The binder covers a strand surface of the bacterial small ribosomal subunit protein bS6, along with neighboring loops and a helix, where exposed hydrophobic side chains lie among charged ones. All structures and outcomes here are computed rather than measured, with each effect judged by comparing predicted interfaces.

Target: MRQFEVTFIVDPVLSDDEIKSTAKNYTDLITNEGGVVVQLDEMGLRQLAYPVNKRNTGVYFGLEFQSEAGALIPKLELSMKRDERILIYLTVRLDKYGVKYNDDKRNGKIGKHKAKKEKSTSAEN

Starting minibinder: MEYLRKLIFAFEAKFGDEDIPPDPEFIEFAVNYLMSSGALEENLSEEEKEELRRELREFIRAYLQ

In silico complex, binder last:
């Protein structure tokens, strides 16, 4: 089983129900094609680095999944390309470091500890 | 460039909500993560990928600043 993550950005002008349905459509596509969904990360509304279709914000999703065959990836990407609700998407293949990073993030080990630790320990060195 | 824009959006999605300092080790991890796209492997030469890596590093460094 190979592990992948597709990052996709949904049009923020859609209703909350339509946005959630869009994301569900892709988790269903993955499972229907024999993949295994590891995690759907609903990241929320965020500023875009560049405007896309006159949008300055978008609703971000990270979808981590496993697949044995490469045929799933082309089907997924074609579906997203044709989907007007998707502003942008990118699929990456995860190596062990990417898998570990995602696992650590899910377990709350990333970012929060570094910021707090830097402020609280200056006196003890 | 169309690939750079996609990588930038993916970077922001993956790392944009994190309070991450601009460590060189993190920057290289993020670059490697983003460059692991099959579309890049199938459509770009090794030389084009190296140029894209440099552009991506510059963006990430500026973004984290």
């Amino acid at each position: 089983m190979r592990q992948f993550e597709v990052t996709f950005i949904v049009d923020p002008v859609l209703s909350d129900d339509e946005i959630k349905s869009t994301a569900k459509n892709y988790t269903d596509l993955i499972t229907n094609e024999g993949g295994v969904v590891v995690q759907l990360d609903e990241m929320g509304l965020r500023q875009l680095a560049y405007p896309v279709n006159k949008r300055n914000t978008g609703v971000y999703f990270g979808l981590e999944f496993q697949s044995e065959a490469g045929a799933l990836i082309p089907k997924l990407e074609l579906s997203m390309k044709r989907d007007e609700r998707i502003l942008i998407y990118l699929t990456v293949r995860l190596d062990k470091y990417g898998v570990k990073y995602n696992d650590d993030k899910r377990n709350g080990k990333i970012g929060k500890h570094k910021a707090k630790k830097e402020k609280s320990t200056s006196a003890e060195n | 460039m169309e690939y750079l824009r996609k990588l930038i959006f993916a970077f922001e999605a993956k790392f944009g909500d994190e309070d991450i300092p601009p460590d060189p080790e993190f920057i290289e991890f993020a670059v490697n993560y983003l460059m692991s796209s099959g579309a890049l492997e199938e459509n770009l030469s090794e030389e084009e990928k190296e140029e894209l890596r440099r552009e991506l590093r510059e963006f990430i460094r500026a973004y984290l600043q």

Every swap changes a binder residue. Each candidate is built from, and compared with, the working design, meaning the best so far.

## Candidate 1

Is Glu18Val/Gly38Ile predicted to bind better, worse or equally well?

Result: Better, and both swaps carry forward. Gly38, in the third helix, only grazes the target's Thr91. Ile38 forms a backbone hydrogen bond with it and also meets target Phe4, Ile73 and Glu77. In the loop, Val18 trades a salt bridge to target Lys105 for nonpolar contact, while binder Asp17 takes over the bridge. Filling the space at 38 plausibly helps, though the swaps are not separated.

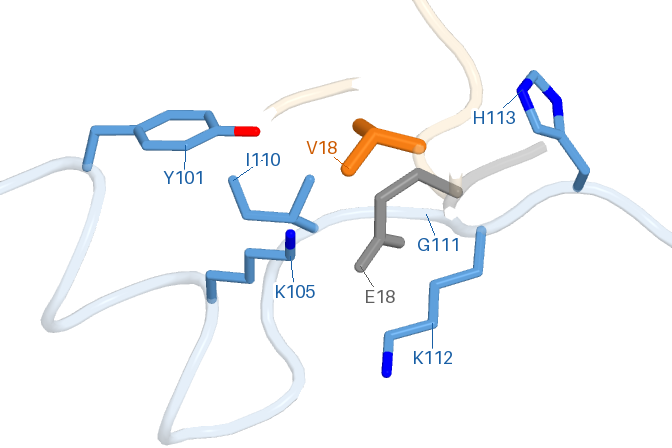
Glu18Val near target Lys105 and Ile110, with the old side chain gray, the new one orange and target residues blue. Each close-up shows one of several predicted models, with close polar atoms joined by dashes; the text counts only contacts that most of the models share.

## Candidate 2

What is the predicted binding verdict on Glu12Asp?

Result: Indifferent, so Glu12 stays. This first-helix glutamate hardly reaches the target. The shorter aspartate gains a salt bridge and backbone hydrogen bond with target Arg46, plus a hydrogen bond to Tyr60. Shedding water may cost about as much as these bonds return.

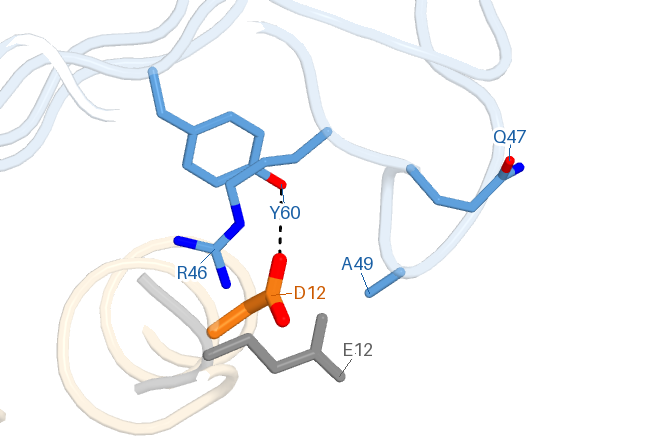
Glu12Asp with target Arg46, Ala49 and Tyr60.

## Candidate 3

Does Ser36Asn/Ala39Gln favor or disfavor modelled binding?

Result: It favors binding, and both swaps are kept. Loop residue Asn36 preserves serine's backbone hydrogen bond to target Arg93 and also rests against that residue. Gln39, like alanine, only skims the target here. The added contact at 36 may contribute, but either swap could be responsible.

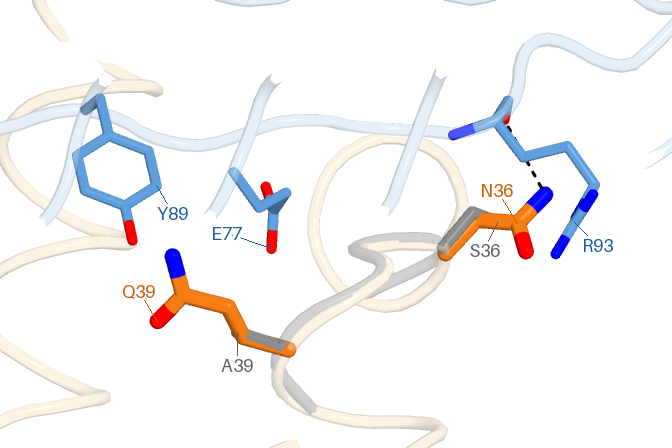
Ser36Asn/Ala39Gln with target Glu77, Tyr89 and Arg93.

## Candidate 4

Should Ala13Asn/Leu34Asp make a better, worse or equivalent binder?

Result: A worse one in the prediction, so it is dropped. Asn13 keeps alanine's contact with target Tyr60 and adds hydrogen bonds to target Thr7 and the Phe61 backbone. Position 34 remains marginal to the interface. Burying an amide may be costly, or aspartate may unsettle the second helix, but the contacts alone do not explain the loss.

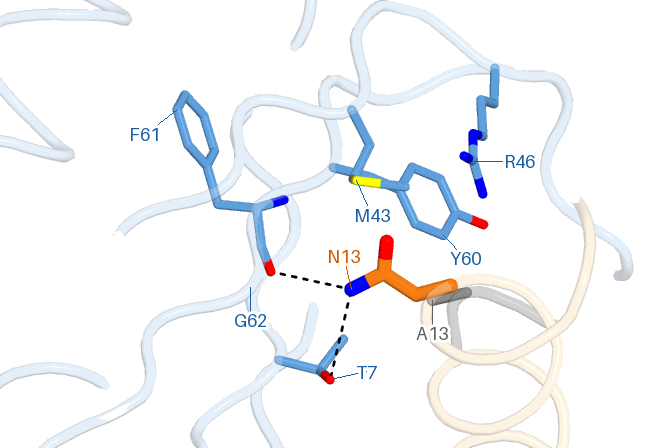
Ala13Asn with target Thr7, Tyr60 and Phe61.

## Candidate 5

What is the computed verdict on Asn36Arg?

Result: No real change, and Asn36 remains. Arginine retains the backbone bond to target Arg93, adds another hydrogen bond to that backbone and reaches target Asp95. It also brings its positive charge close to Arg93, which may cancel those gains.

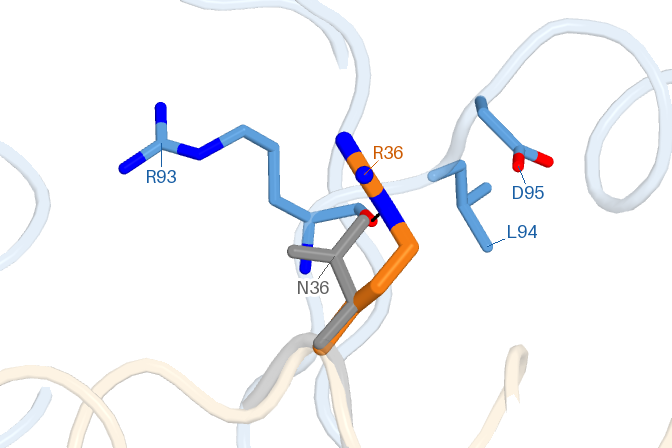
Asn36Arg with target Arg93, Leu94 and Asp95.

## Candidate 6

Is Lys6Ile expected to favor binding or disfavor it?

Result: It favors predicted binding and joins the working design. Both side chains lie against the target's Ile88 and Leu90, and neighboring binder Leu7 now regains contact with Leu90. With the partners at 6 unchanged, the likely advantage is chemical: isoleucine covers a hydrophobic patch without bringing a charge along.

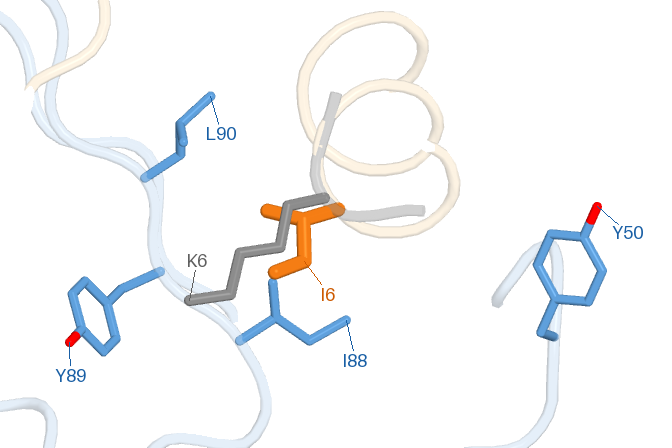
Lys6Ile with target Ile88, Tyr89 and Leu90.

## Candidate 7

How does Ala13Ser/Asp19Asn/Tyr33Arg compare: better, worse or equivalent?

Result: Predicted binding is worse, and the swaps are discarded. Tyr33, in the second helix, hydrogen-bonds to target Glu5 while covering Val92 and Leu94. Arginine bonds to target Glu5 and Asn102 but abandons that hydrophobic pair. Ser13 loses a backbone bond to target Arg46, while Asn19 keeps aspartate's contacts. Losing the ring is a plausible cause, though not an isolated one.

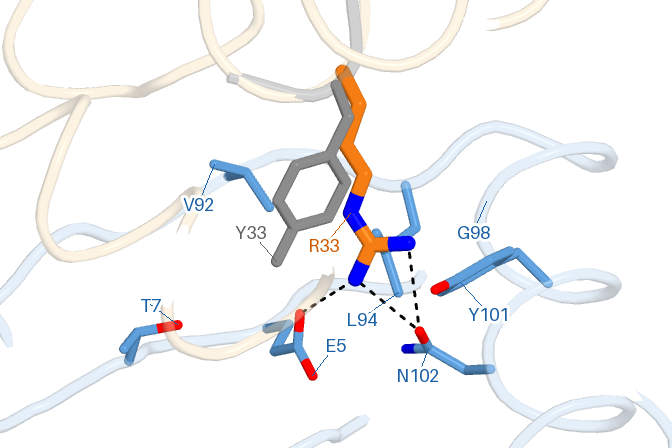
Tyr33Arg with target Glu5, Val92, Leu94 and Asn102.

## Candidate 8

What verdict does the prediction give Asp17Ala/Val18Tyr/Asn36Met?

Result: Unfavorable, so none is kept. Ala17 cannot continue the salt bridge to target Lys105, and Met36 loses one hydrogen bond to the target's Arg93 backbone. Tyr18 spreads across target Lys105 and Ile110 through Lys112, but this broader contact apparently fails to compensate.

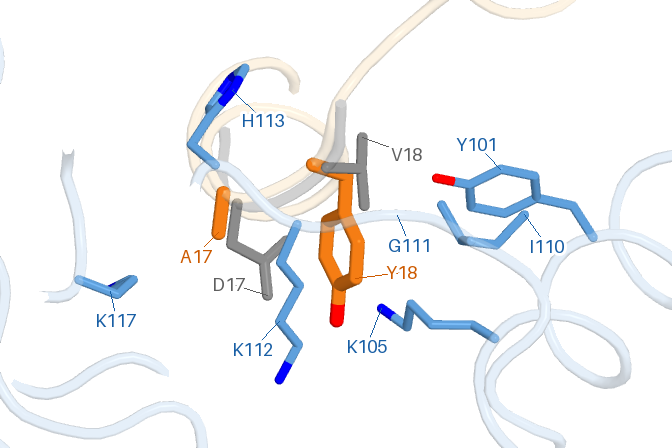
Val18Tyr/Asp17Ala with target Lys105, Ile110, Gly111 and Lys112.

## Candidate 9

Does Phe9Ile/Ala10Val/Asp23Pro help or hinder computed binding?

Result: It helps, and all three swaps carry forward. Phe9 sprawls over the target's Ile9, Ile88 and the loop from Leu48 to Val52. The smaller isoleucine keeps target Leu48 and Ile88 and gains Tyr60. Val10 adds target Thr7 to alanine's contact with Leu90, while loop position 23 has no lasting target contact either way. Compact branched side chains may fit this face better, although the credit cannot be divided.

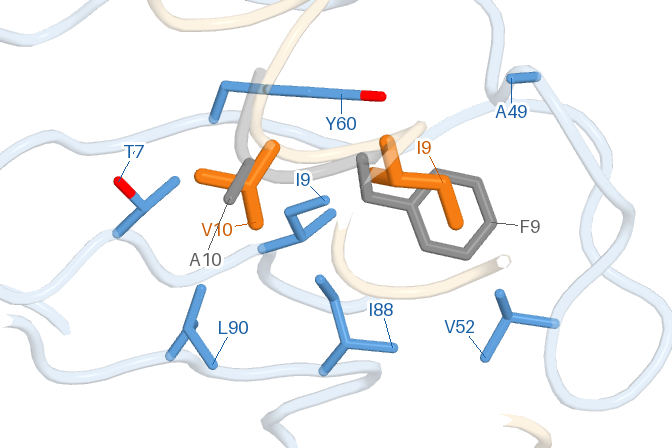
Phe9Ile/Ala10Val with target Thr7, Tyr60, Ile88 and Leu90.

## Candidate 10

Is Glu12Arg/Ser37Asn better, worse or equivalent in the model?

Result: Equivalent, leaving the working design unchanged. Arg12 only brushes target Arg46 and Ala49, as glutamate does, suggesting that charge matters little here. Asn37 adds target Val92 to serine's contact with Leu90, without evident benefit.

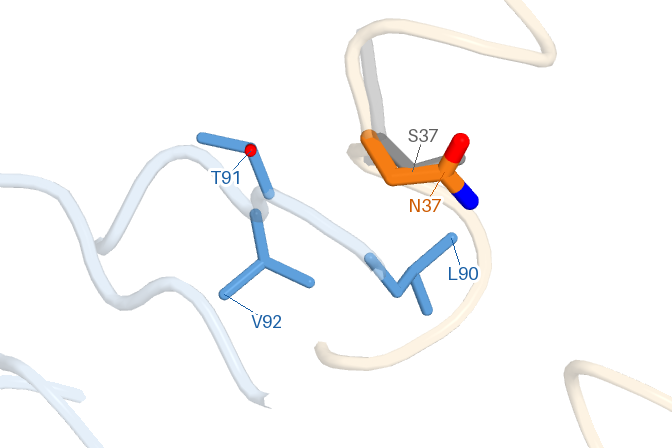
Ser37Asn with target Leu90, Thr91 and Val92.

## Candidate 11

What is the binding forecast for Arg5Tyr/Leu7Phe/Gln39Glu?

Result: Weaker predicted binding, so it is set aside. The new rings at 5 and 7 keep the old partners, target Tyr50 and Leu90 respectively. In the working design, Gln39 now touches target Tyr89 and Leu90 and hydrogen-bonds to the Tyr89 backbone, whereas Glu39 holds no contact. Glutamate lacks the amide's hydrogen-bond donor and may be repelled by target Glu77, a possible explanation for the decline.

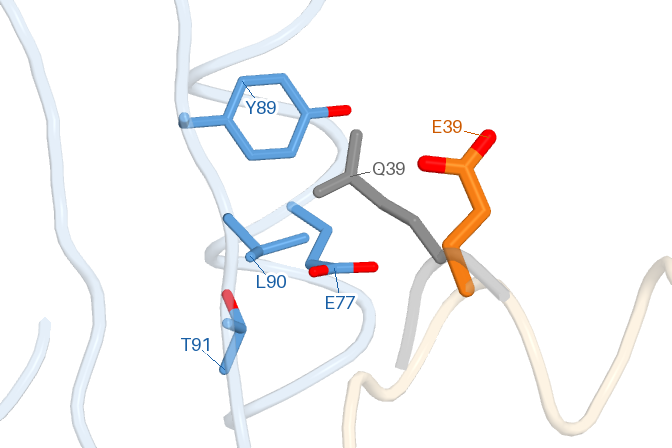
Gln39Glu with target Glu77, Tyr89 and Leu90.

## Candidate 12

Does Arg5Asp favor or disfavor predicted binding?

Result: It does neither, and Arg5 stays. Aspartate keeps arginine's contact with target Tyr50 and adds hydrogen bonds to it. Near the start of the first helix, these bonds may be too exposed to improve on bonds with water.

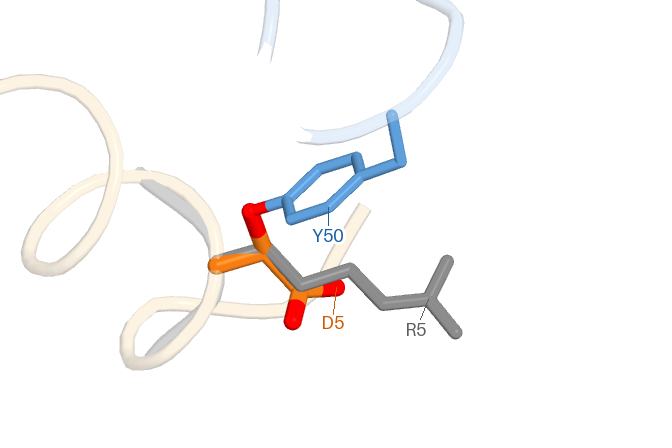
Arg5Asp with target Tyr50.

## Candidate 13

Would Ile6Met/Ile9Phe bind better, worse or about the same?

Result: Worse by prediction, so both isoleucines stay. Flexible Met6 loosens the contact with target Ile88 and Leu90. Phe9 recovers its broad footprint but loses target Tyr60, and binder Ala13 loses its backbone bond to target Arg46. The ring may shift the helix, or methionine may account for the drop.

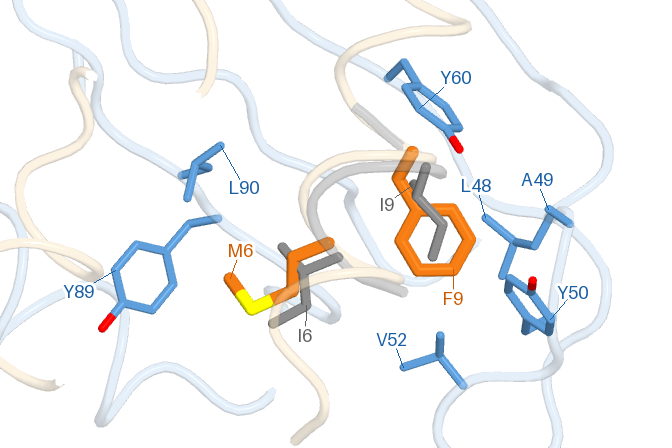
Ile9Phe/Ile6Met with target Leu48, Tyr50, Tyr60 and Leu90.

## Candidate 14

What is the modelled verdict on Lys14Ile?

Result: Strongly unfavorable, with far weaker predicted binding, and the swap is rejected. From the first helix, Lys14 forms a salt bridge with target Glu5, lies along Tyr101 and hydrogen-bonds to Asn102, while its backbone bonds to Lys105. With isoleucine, the binder cannot be placed reliably at all. Unlike position 6, this site appears to need lysine's reach and charge.

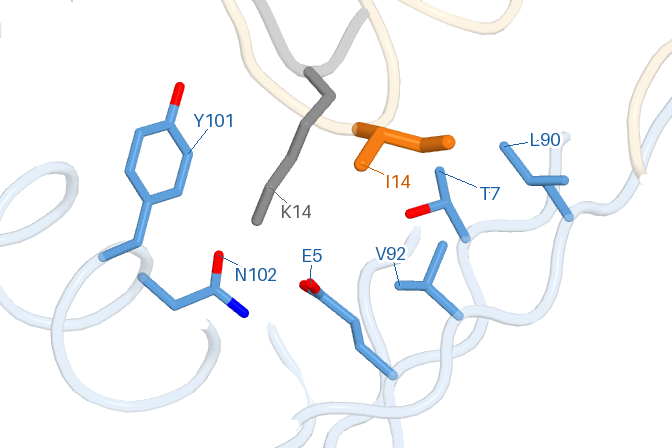
Lys14Ile with target Glu5, Tyr101 and Asn102.

## Candidate 15

Is Ile9Leu/Asn36Gly predicted to favor or disfavor binding?

Result: It disfavors binding and is not adopted. Leu9 keeps target Leu48 and Ile88 but exchanges Tyr60 for Ala49. Gly36 retains only the backbone-to-backbone bond with target Arg93 and may make the loop floppier. Either change could explain the loss.

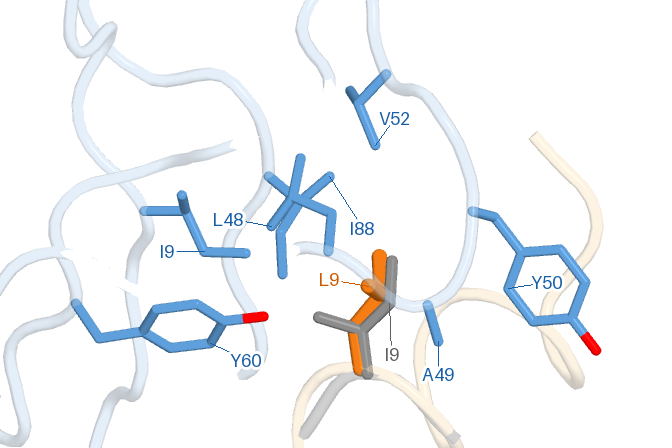
Ile9Leu with target Leu48, Ala49, Tyr60 and Ile88.

## Candidate 16

Does Ile38Val give a better, worse or equivalent binder?

Result: An equivalent one in the prediction, so Ile38 remains. Valine preserves the contacts with target Ile73, Glu77 and Thr91, including the backbone bond to Thr91. Isoleucine's extra carbon seems dispensable.

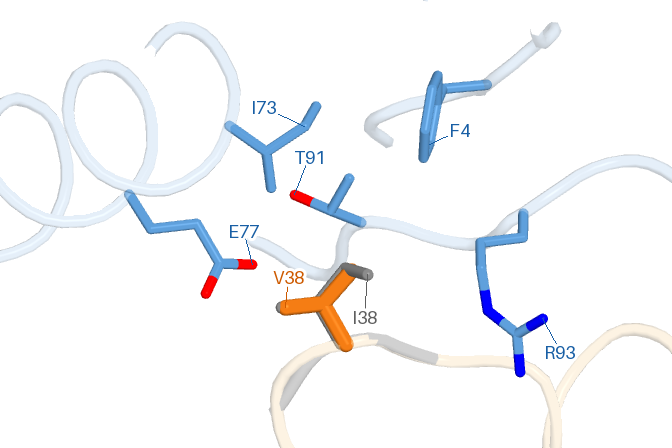
Ile38Val with target Ile73, Glu77 and Thr91.

## What the target wants

The best design is candidate 9, which carries Lys6Ile/Phe9Ile/Ala10Val/Glu18Val/Asp23Pro/Ser36Asn/Gly38Ile/Ala39Gln. It is predicted to bind far better than the start, with a confidently modelled interface.

Final sequence: MEYLRILIIVFEAKFGDVDIPPPPEFIEFAVNYLMNSIQLEENLSEEEKEELRRELREFIRAYLQ

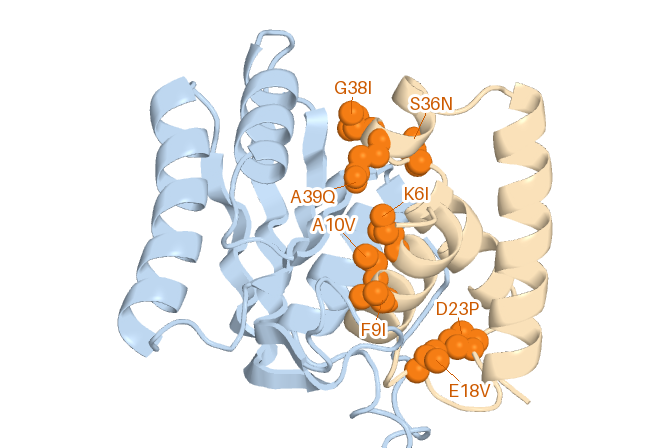
The whole final complex, with the target pale blue, the binder pale orange and side chains that differ from the start as orange spheres.

The predictions favor a first helix that presents branched hydrophobic side chains at binder positions 6, 9 and 10 to the target's Leu48, Tyr60, Ile88 and Leu90. They most clearly favor keeping Lys14 against target Glu5, Tyr101 and Asn102. Binder Phe15 and Phe29 also cover target Tyr101.

At binder position 38, isoleucine and valine serve equally beside target Ile73 and Thr91. Evidence from combined swaps more tentatively supports a small Ala13, an acidic Asp17 facing target Lys105 and an aromatic Tyr33 over target Val92 and Leu94. It likewise supports hydrogen-bond donors at binder positions 36 and 39 to meet the target's backbone.

The predictions argue against replacing Lys14 with isoleucine or leaving lysine on the hydrophobic patch at 6, and less firmly against an acid at 39 or a bulky ring at 9. Extra polar bonds at binder positions 5 and 12 bring no computed gain, so matching the chemistry of each site appears to matter more than adding contacts.